# Design review: an antibody Fv against a Methylophaga HPt domain-containing protein

The target, an HPt domain-containing protein from Methylophaga: MERETTHALWDREGAYNRLLNDEALLQKMMQMFLDNVEKAMSVLESSRSQKDFVSIKAHAHKLKGSASAVGALRVVDDCIAIEEAANATDIERIESEMSLLKNDISDIQLTMTDYLNHNTT

The starting Fv: VH: QVQLVQSGAEVKKPGSSVKVSCKASGGTFNDFKISWVRQAPGQGLEYLGEVISVLSKANYNKKFKGRVTITADKSTSTAYMELSSLRSEDTAVYYCARQPGFHSDIYNYEEYWGQGTMVTVSS VL: DVVMTQSPLSLPVTLGQPASISCRSSQSLDDKIWLYLFNWFQQRPGQSPRRLIYKLSNRASGVPDRFSGSGSGTDFTLKISRVEAEDVGVYYCMQPWKKQRTFGQGTKLEIK

Backbone model:
């Protein structure tokens, strides 16, 4: 059963405001996020498979910062939940939260890629 | 405990420039946004602009286009606002504010303000 | 340019009673960019300003829950459910759209 979420997938307006109301800067930050997110997911999964709770928390924290920058709110929420589960050494919760994270990453990748294809230059 | 300390009051002649500093202590400075706001005597607040310290990128109120420059120095945790071609209308208290950066916790909005710097422009 | 018009400009309130401050924009803020970025500020006598409300209705850190913000379109409201002595000061609305970050003219709240 999916964790109830109270946030939108993408808060573009908040990210835009934090990035000086600069559309070009926002799009640059979005592209950097998209370019790096698969590696971020890979290192997080490796840490999970090794049950390295310190590394799980560290990698979830880093991904949270990147997601915050671009307004990927569900990803931020998933990362918070993973950090909490790592603090509690709750590997079963980490596994369920990472499944949600994987889905939300797929959704935000599609959403942001579509936005960039229709709003560049 | 985060504190923003601004430079002291200044008296300037019309046509000159002023550069106000805003130094942060406590906490980190790396990805914060620094905003500048002014308040003429007996008047309301007016936005001047903002800078993202880690990117050295700024945004300005178009009213001040070409007269205001906002910068930040990460090594000293100090932001600067320079206003050129001063006029008597620029007499005001100038405030800096430190806002959460773009990597910060977006659900917990913490913001800190300097004490203000009085700039008086008179002939 | 977007003009923010506050009412009232002067608001005497009996201690412990509710207060309401209105802010109207010259252009609709129905666009997601505008609606979610609306702000309220407080300036106590002799002090620097502070942000009370961001993104229309979110309280900034350390802001008591007696403060609430709401609104849509051109009409926005700051409410104080029970005015305390420390609430004396001037309140400003602000919209942050692009380089048109503009404040309202301010509402002076006083205890009568």

The site is mostly helical, with a loop that presents Leu19, Leu20 and Asn21. The heavy chain (HC) covers the two leucines and reaches its CDR-H3 across Met29, Gly65 and Ala69 to Leu73, Asp77 and His7. The light chain (LC) meets a more polar stretch, including Asp11, Glu13, Asn17 and Asn21.

Binder residues are marked HC or LC and numbered sequentially along each chain; unmarked residues are the target's. All structures and outcomes here are computed, not measured. Each mutant is made from and compared with the reference, the best design so far.

1. HC isoleucine 52 to phenylalanine, HC tyrosine 107 to asparagine and LC lysine 98 to asparagine — predicted call: far worse. In the reference, HC Ile52 rests on Leu19 and Leu20, HC Tyr107 hydrogen-bonds to His7 and Asp77, and LC Lys98 makes a backbone hydrogen bond to Asn21. The mutant cannot be placed reliably, so crowding at HC 52 and lost reach at HC 107 are only possibilities.

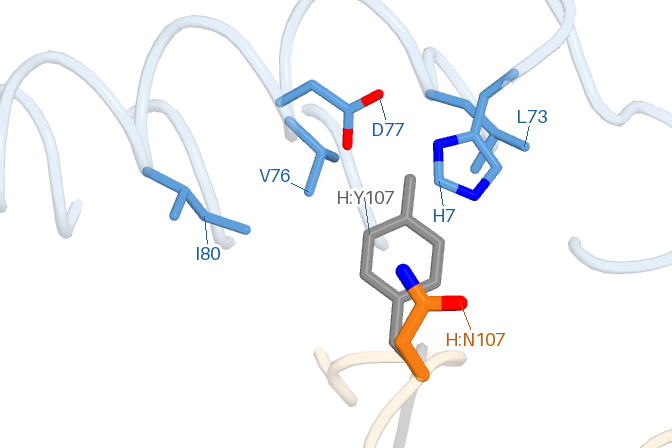
HC tyrosine 107 to asparagine, overlaid on the reference pose, with the old side chain gray, the new one orange and target His7, Val76 and Asp77 blue. Each close-up shows one of several predicted models, with close polar atoms joined by dashes; the description keeps to bonds found in a majority of the models.

2. Swapping HC histidine 103 to phenylalanine, LC leucine 37 to asparagine and LC arginine 101 to tyrosine is evaluated for its effect on binding, and the prediction is strongly unfavorable. The original HC residue lies against Gly65, and both LC residues engage Asn17. No dependable structure emerges to show which swap matters.

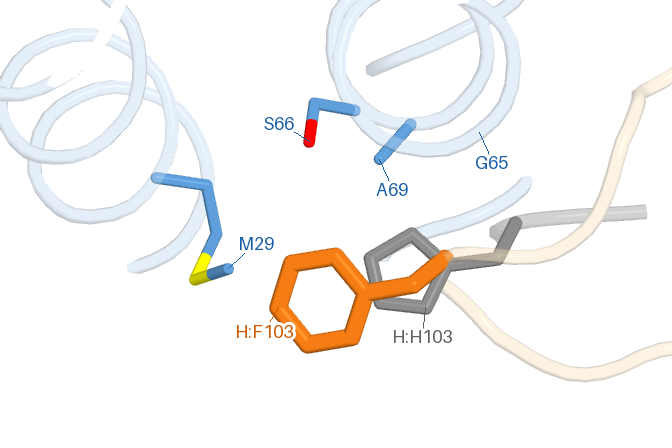
HC histidine 103 to phenylalanine, with target Met29, Gly65 and Ala69.

3. Predicted affinity after HC tyrosine 107 to tryptophan and LC lysine 98 to tyrosine: greatly reduced. Tryptophan is bulkier and lacks the hydroxyl that suits His7 and Asp77. That may contribute, but the pose is uncertain and the LC swap beside Asn21 could also be responsible.

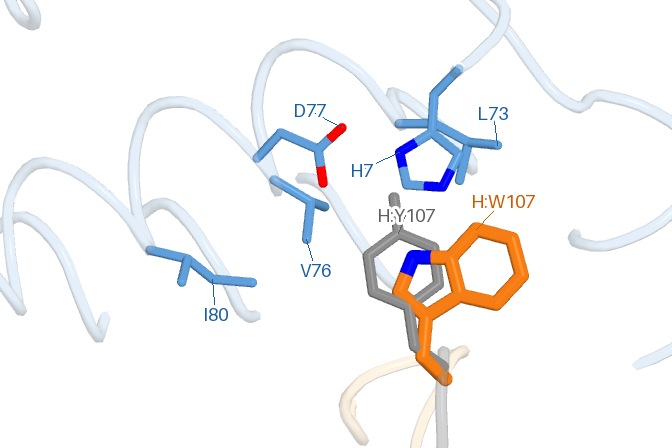
HC tyrosine 107 to tryptophan, with target His7, Val76 and Asp77.

4. Here is the call for HC isoleucine 52 to methionine, HC glycine 101 to leucine and LC tryptophan 97 to leucine: predicted binding is sharply down. HC Gly101 only grazes Arg18, and LC Trp97 has no lasting target contact. Either might support its loop's shape, but without a trustworthy pose the cause stays open.

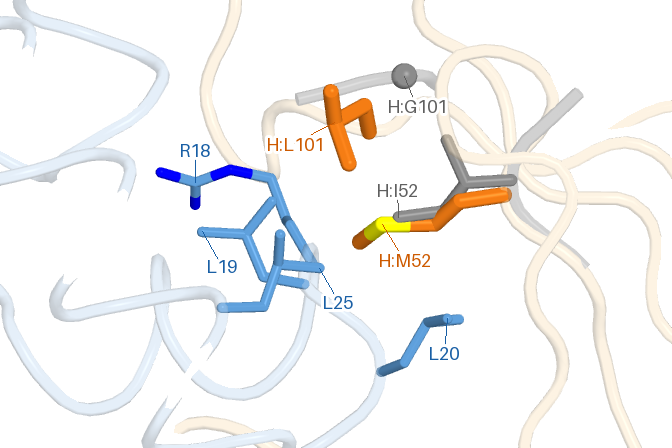
HC isoleucine 52 to methionine and glycine 101 to leucine, overlaid on the reference pose beside target Arg18, Leu19 and Leu20.

5. The outcome of HC phenylalanine 102 to proline and LC leucine 37 to asparagine is a predicted gain in binding. HC Pro102 gives up Met29 but keeps Leu19 and the backbone-to-backbone hydrogen bond with Ala69, perhaps while stiffening CDR-H3. HC Leu55 picks up Met29, and HC Ser104 gains a backbone hydrogen bond to Ser68. LC Asn37 offers Asn17 a matching amide and hydrogen-bonds to it, as HC Lys33 and LC Arg101 lose their bonds to that residue. Both swaps enter the reference, their separate contributions unknown.

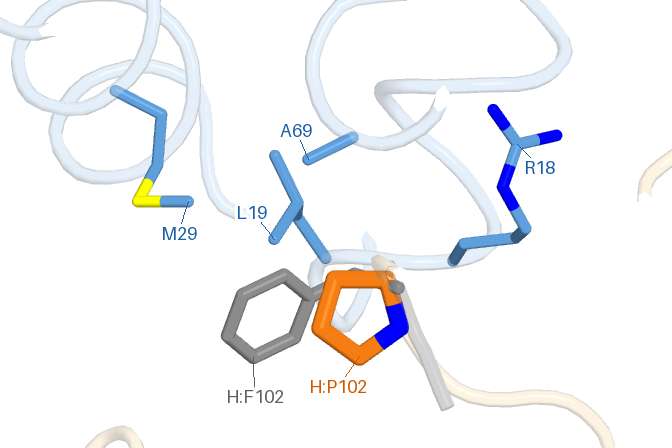
HC phenylalanine 102 to proline, with target Leu19, Met29 and Ala69.

6. HC isoleucine 106 to serine and HC tyrosine 107 to glutamine — predicted call: worse. HC Ser106 leaves Leu73 and Val76 and merely brushes Arg18, while HC Gln107 keeps the hydrogen bond to His7 but loses Asp77. These smaller, polar side chains probably cover the helix's hydrophobic face poorly.

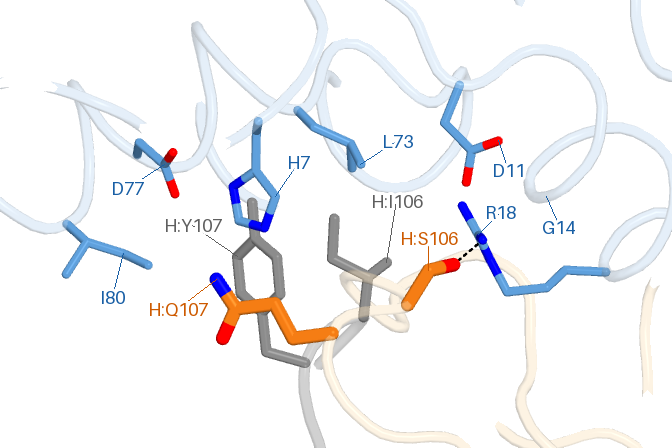
HC isoleucine 106 to serine and tyrosine 107 to glutamine, with target His7, Arg18, Leu73 and Asp77.

7. Swapping LC tyrosine 36 to phenylalanine and LC arginine 101 to tyrosine is evaluated for binding, and the prediction is roughly neutral. LC Phe36 gains contact with Glu13, and LC 101 moves its hydrogen bond from the Leu20 backbone to Asn21. HC packing grows, but HC Ser104 loses its bond to Ser68. The changes seem to offset, and the reference stands.

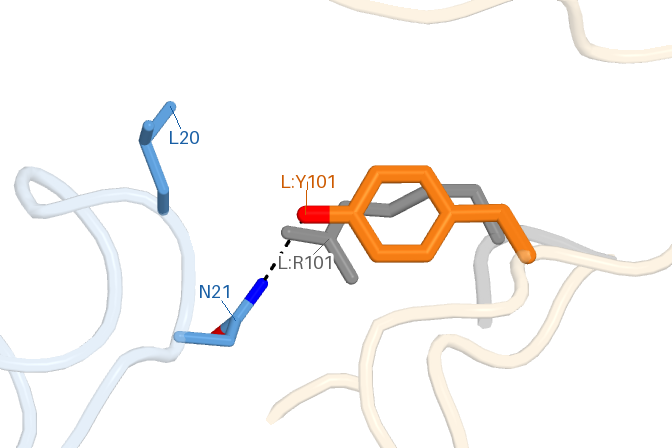
LC arginine 101 to tyrosine, with target Leu20 and Asn21.

8. Predicted affinity after HC proline 102 to asparagine and HC histidine 103 to threonine: much reduced. The reference pair fits against Leu19, Ala69 and Gly65. Removing both rings may loosen the loop and thin its packing, though the mutant gives no reliable pose to check.

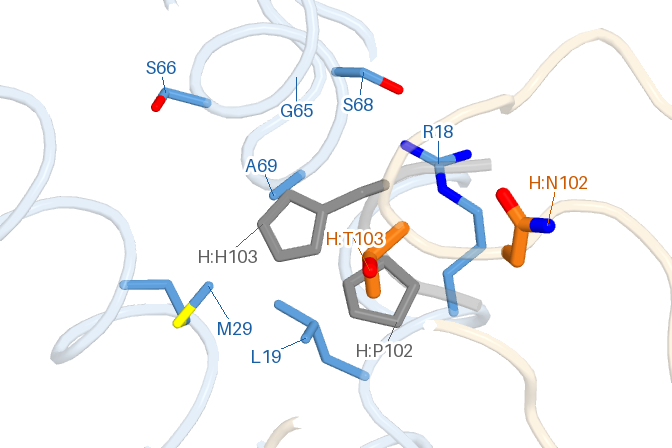
HC proline 102 to asparagine and histidine 103 to threonine, overlaid on the reference pose beside target Leu19, Gly65 and Ala69.

9. Here is the call for HC tyrosine 107 to threonine and LC tyrosine 36 to aspartate: modelled binding is down. HC Thr107 loses the hydrogen bonds to His7 and Asp77, apparently for lack of reach. LC Asp36 puts a negative charge near Glu13, where the tyrosine had no stable contact, so repulsion may add to the cost.

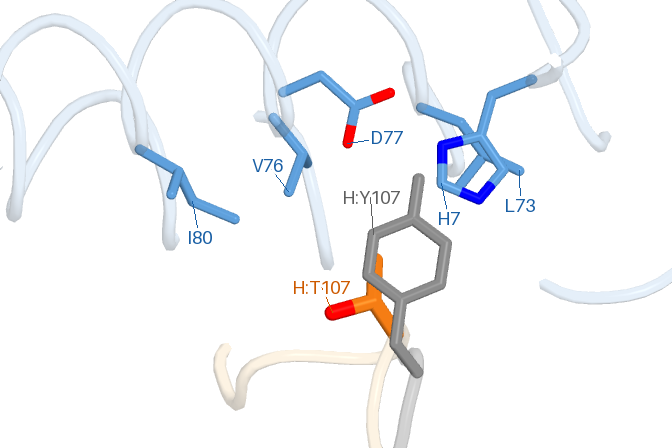
HC tyrosine 107 to threonine, with target His7, Val76, Asp77 and Ile80.

10. The outcome of HC isoleucine 52 to leucine, HC isoleucine 106 to proline and LC arginine 101 to histidine is a large predicted gain in binding. HC Leu52 reaches Leu19 as well as Leu20, and HC Pro106 adds Ser68 while keeping Leu73 and Val76. Nearby, HC Pro102 gains a backbone hydrogen bond to Ser68 and HC Tyr107 meets Leu73, suggesting a better-seated loop. LC His101 gives up the bond to Leu20 and only skims Asn21, which LC Lys99 now contacts. All three swaps carry forward as a set.

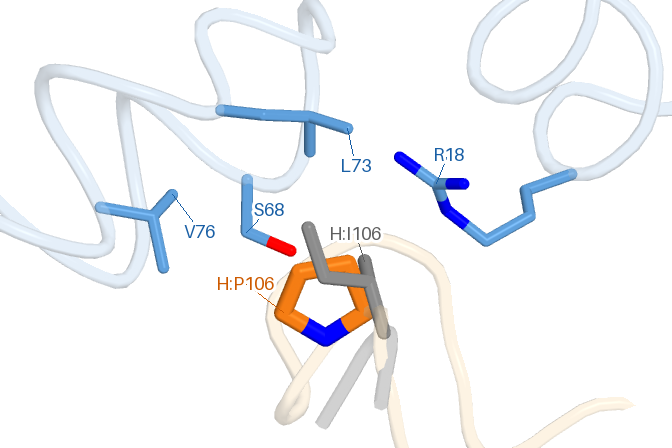
HC isoleucine 106 to proline, with target Ser68, Leu73 and Val76.

11. HC histidine 103 to phenylalanine and LC tryptophan 34 to tyrosine — predicted call: better. HC Phe103 keeps Gly65 and Ala69, whose small size leaves room for a ring, and extends to the hydrophobic Met29. LC Tyr34 largely withdraws from Tyr16. The HC contact is the more visible explanation, but neither swap is isolated, and both join the reference. The same HC swap appears in mutant 2, so the accompanying residues evidently matter.

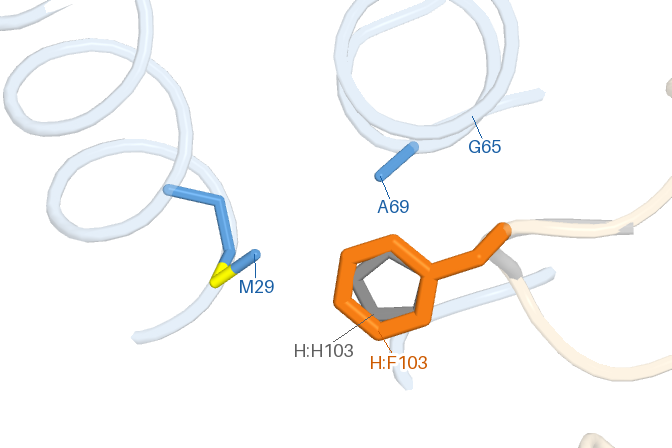
HC histidine 103 to phenylalanine, with target Met29, Gly65 and Ala69.

12. Swapping HC proline 102 to tryptophan and HC aspartate 105 to serine is evaluated for binding, and the prediction is strongly unfavorable. HC Trp102 reaches Met29, but HC Leu55 and HC Phe103 lose it, and the backbone hydrogen bonds from HC 102 to Ser68 and Ala69 disappear. The large ring seems to unseat its neighbors. HC Asp105 hardly meets Ser68, so any effect of replacing it may be indirect.

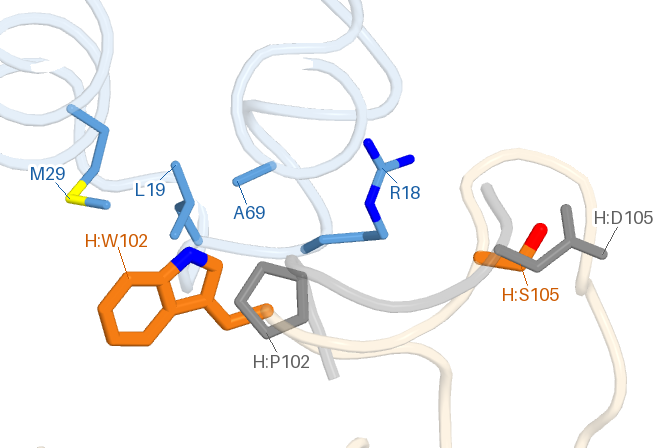
HC proline 102 to tryptophan and aspartate 105 to serine, with target Leu19, Met29 and Ala69.

13. Predicted affinity after HC phenylalanine 103 to arginine and LC tyrosine 34 to proline: greatly reduced. HC Arg103 loses Met29 and Ala69 and only grazes Gly65 and Ser68, while HC Pro106 slips off Ser68 and Val76. A flexible, charged side chain probably suits this nonpolar patch badly. LC Pro34 makes little contact and might also distort CDR-L1.

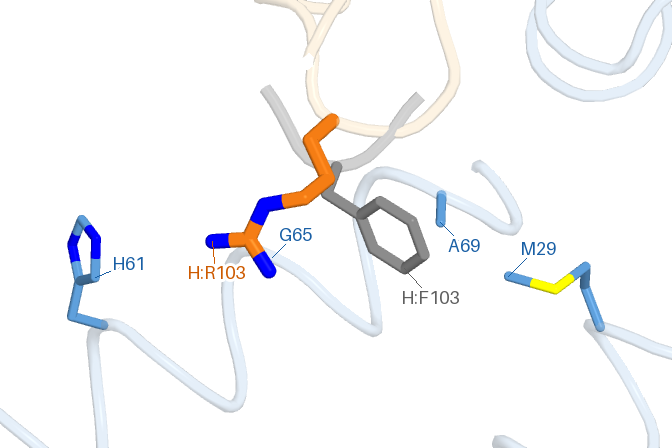
HC phenylalanine 103 to arginine, with target Met29, His61, Gly65 and Ala69.

14. Here is the call for HC phenylalanine 103 to tyrosine and HC tyrosine 107 to arginine: predicted binding is about flat. HC Tyr103 preserves the ring's contacts. HC Arg107 loses His7 and Leu73 but forms a salt bridge with Asp77, which may also compensate for lost backbone hydrogen bonds to Ser68. Neither swap is kept.

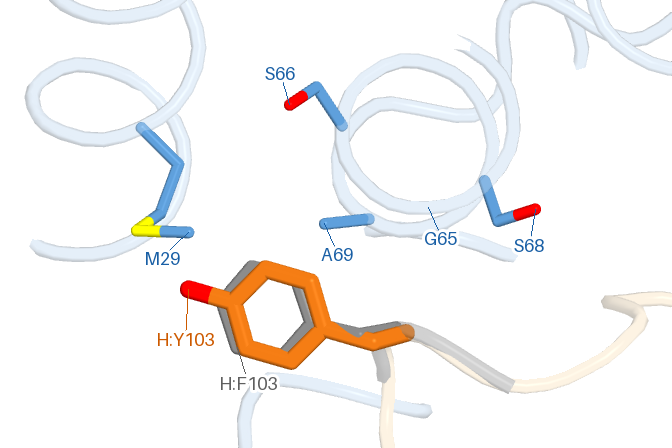
HC phenylalanine 103 to tyrosine, with target Met29, Gly65, Ser68 and Ala69.

15. The outcome of HC proline 102 to tyrosine, HC phenylalanine 103 to serine and LC isoleucine 33 to asparagine is a large predicted loss of binding. Like tryptophan, HC Tyr102 gains Met29 but drops the backbone bonds to Ser68 and Ala69. HC Ser103 retains only Gly65, and LC Asn33 trades packing against Glu13 and Tyr16 for a backbone hydrogen bond to Arg12. Each could contribute.

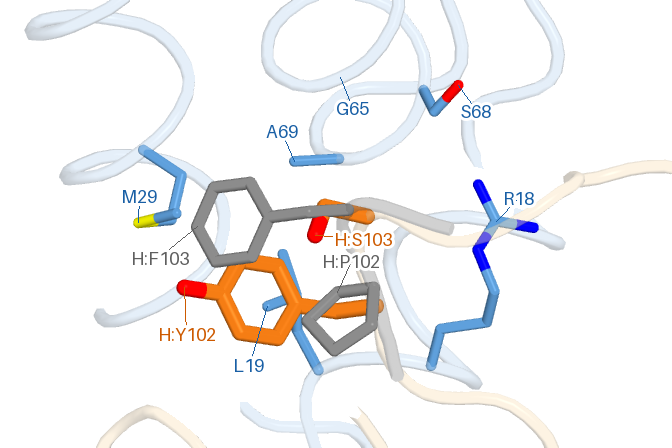
HC proline 102 to tyrosine and phenylalanine 103 to serine, with target Leu19, Met29, Gly65 and Ala69.

16. HC leucine 52 to tyrosine and LC tyrosine 34 to tryptophan — predicted call: far worse. HC Tyr52 leaves Leu19 and hydrogen-bonds to the Arg18 backbone, while LC Trp34 lands on Asn21 instead of Tyr16. HC Lys57 gains a salt bridge with Asp22, but other HC residues lose packing against Leu20, Met29 and Ala69. Earlier references accommodate LC Trp34, so the bulkier HC 52 is the likelier cause of the rearrangement.

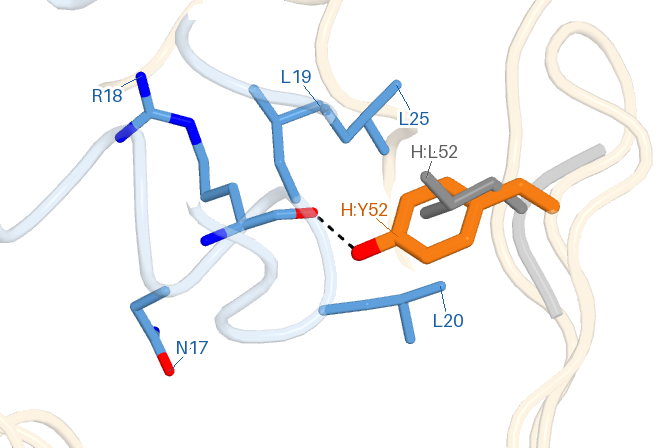
HC leucine 52 to tyrosine, with target Arg18, Leu19 and Leu20.

The best design is mutant 11, which has a confidently modelled interface and ranks far above the start. It carries HC Leu52, HC Pro102, HC Phe103, HC Pro106, LC Tyr34, LC Asn37 and LC His101.

Its sequence: VH: QVQLVQSGAEVKKPGSSVKVSCKASGGTFNDFKISWVRQAPGQGLEYLGEVLSVLSKANYNKKFKGRVTITADKSTSTAYMELSSLRSEDTAVYYCARQPGPFSDPYNYEEYWGQGTMVTVSS VL: DVVMTQSPLSLPVTLGQPASISCRSSQSLDDKIYLYNFNWFQQRPGQSPRRLIYKLSNRASGVPDRFSGSGSGTDFTLKISRVEAEDVGVYYCMQPWKKQHTFGQGTKLEIK

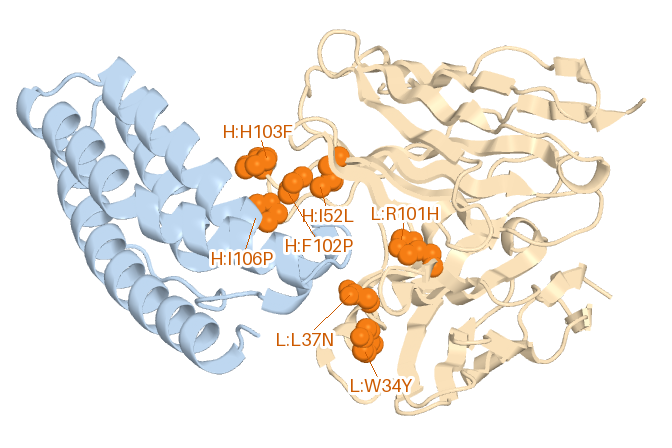
The final complex, with the target pale blue, the binder pale orange and side chains that differ from the start as orange spheres.

The predictions favor an interface built around CDR-H3, although grouped swaps make each preference an inference. Proline suits HC 102, with backbone bonds to Ser68 and Ala69, and HC 106, against Leu73 and Val76. HC 103 does best with phenylalanine or tyrosine across Met29, Gly65 and Ala69. HC 107 needs a long side chain that can pair with Asp77, such as tyrosine or arginine. Outside that loop, the favored choices are leucine at HC 52 for Leu19 and Leu20, and a small amide at LC 37 for Asn17, while LC 101 appears more permissive. The predictions argue against aromatics at HC 52 or HC 102, small polar residues or arginine at HC 103, serine at HC 106, short side chains at HC 107, and negative charge beside Glu13.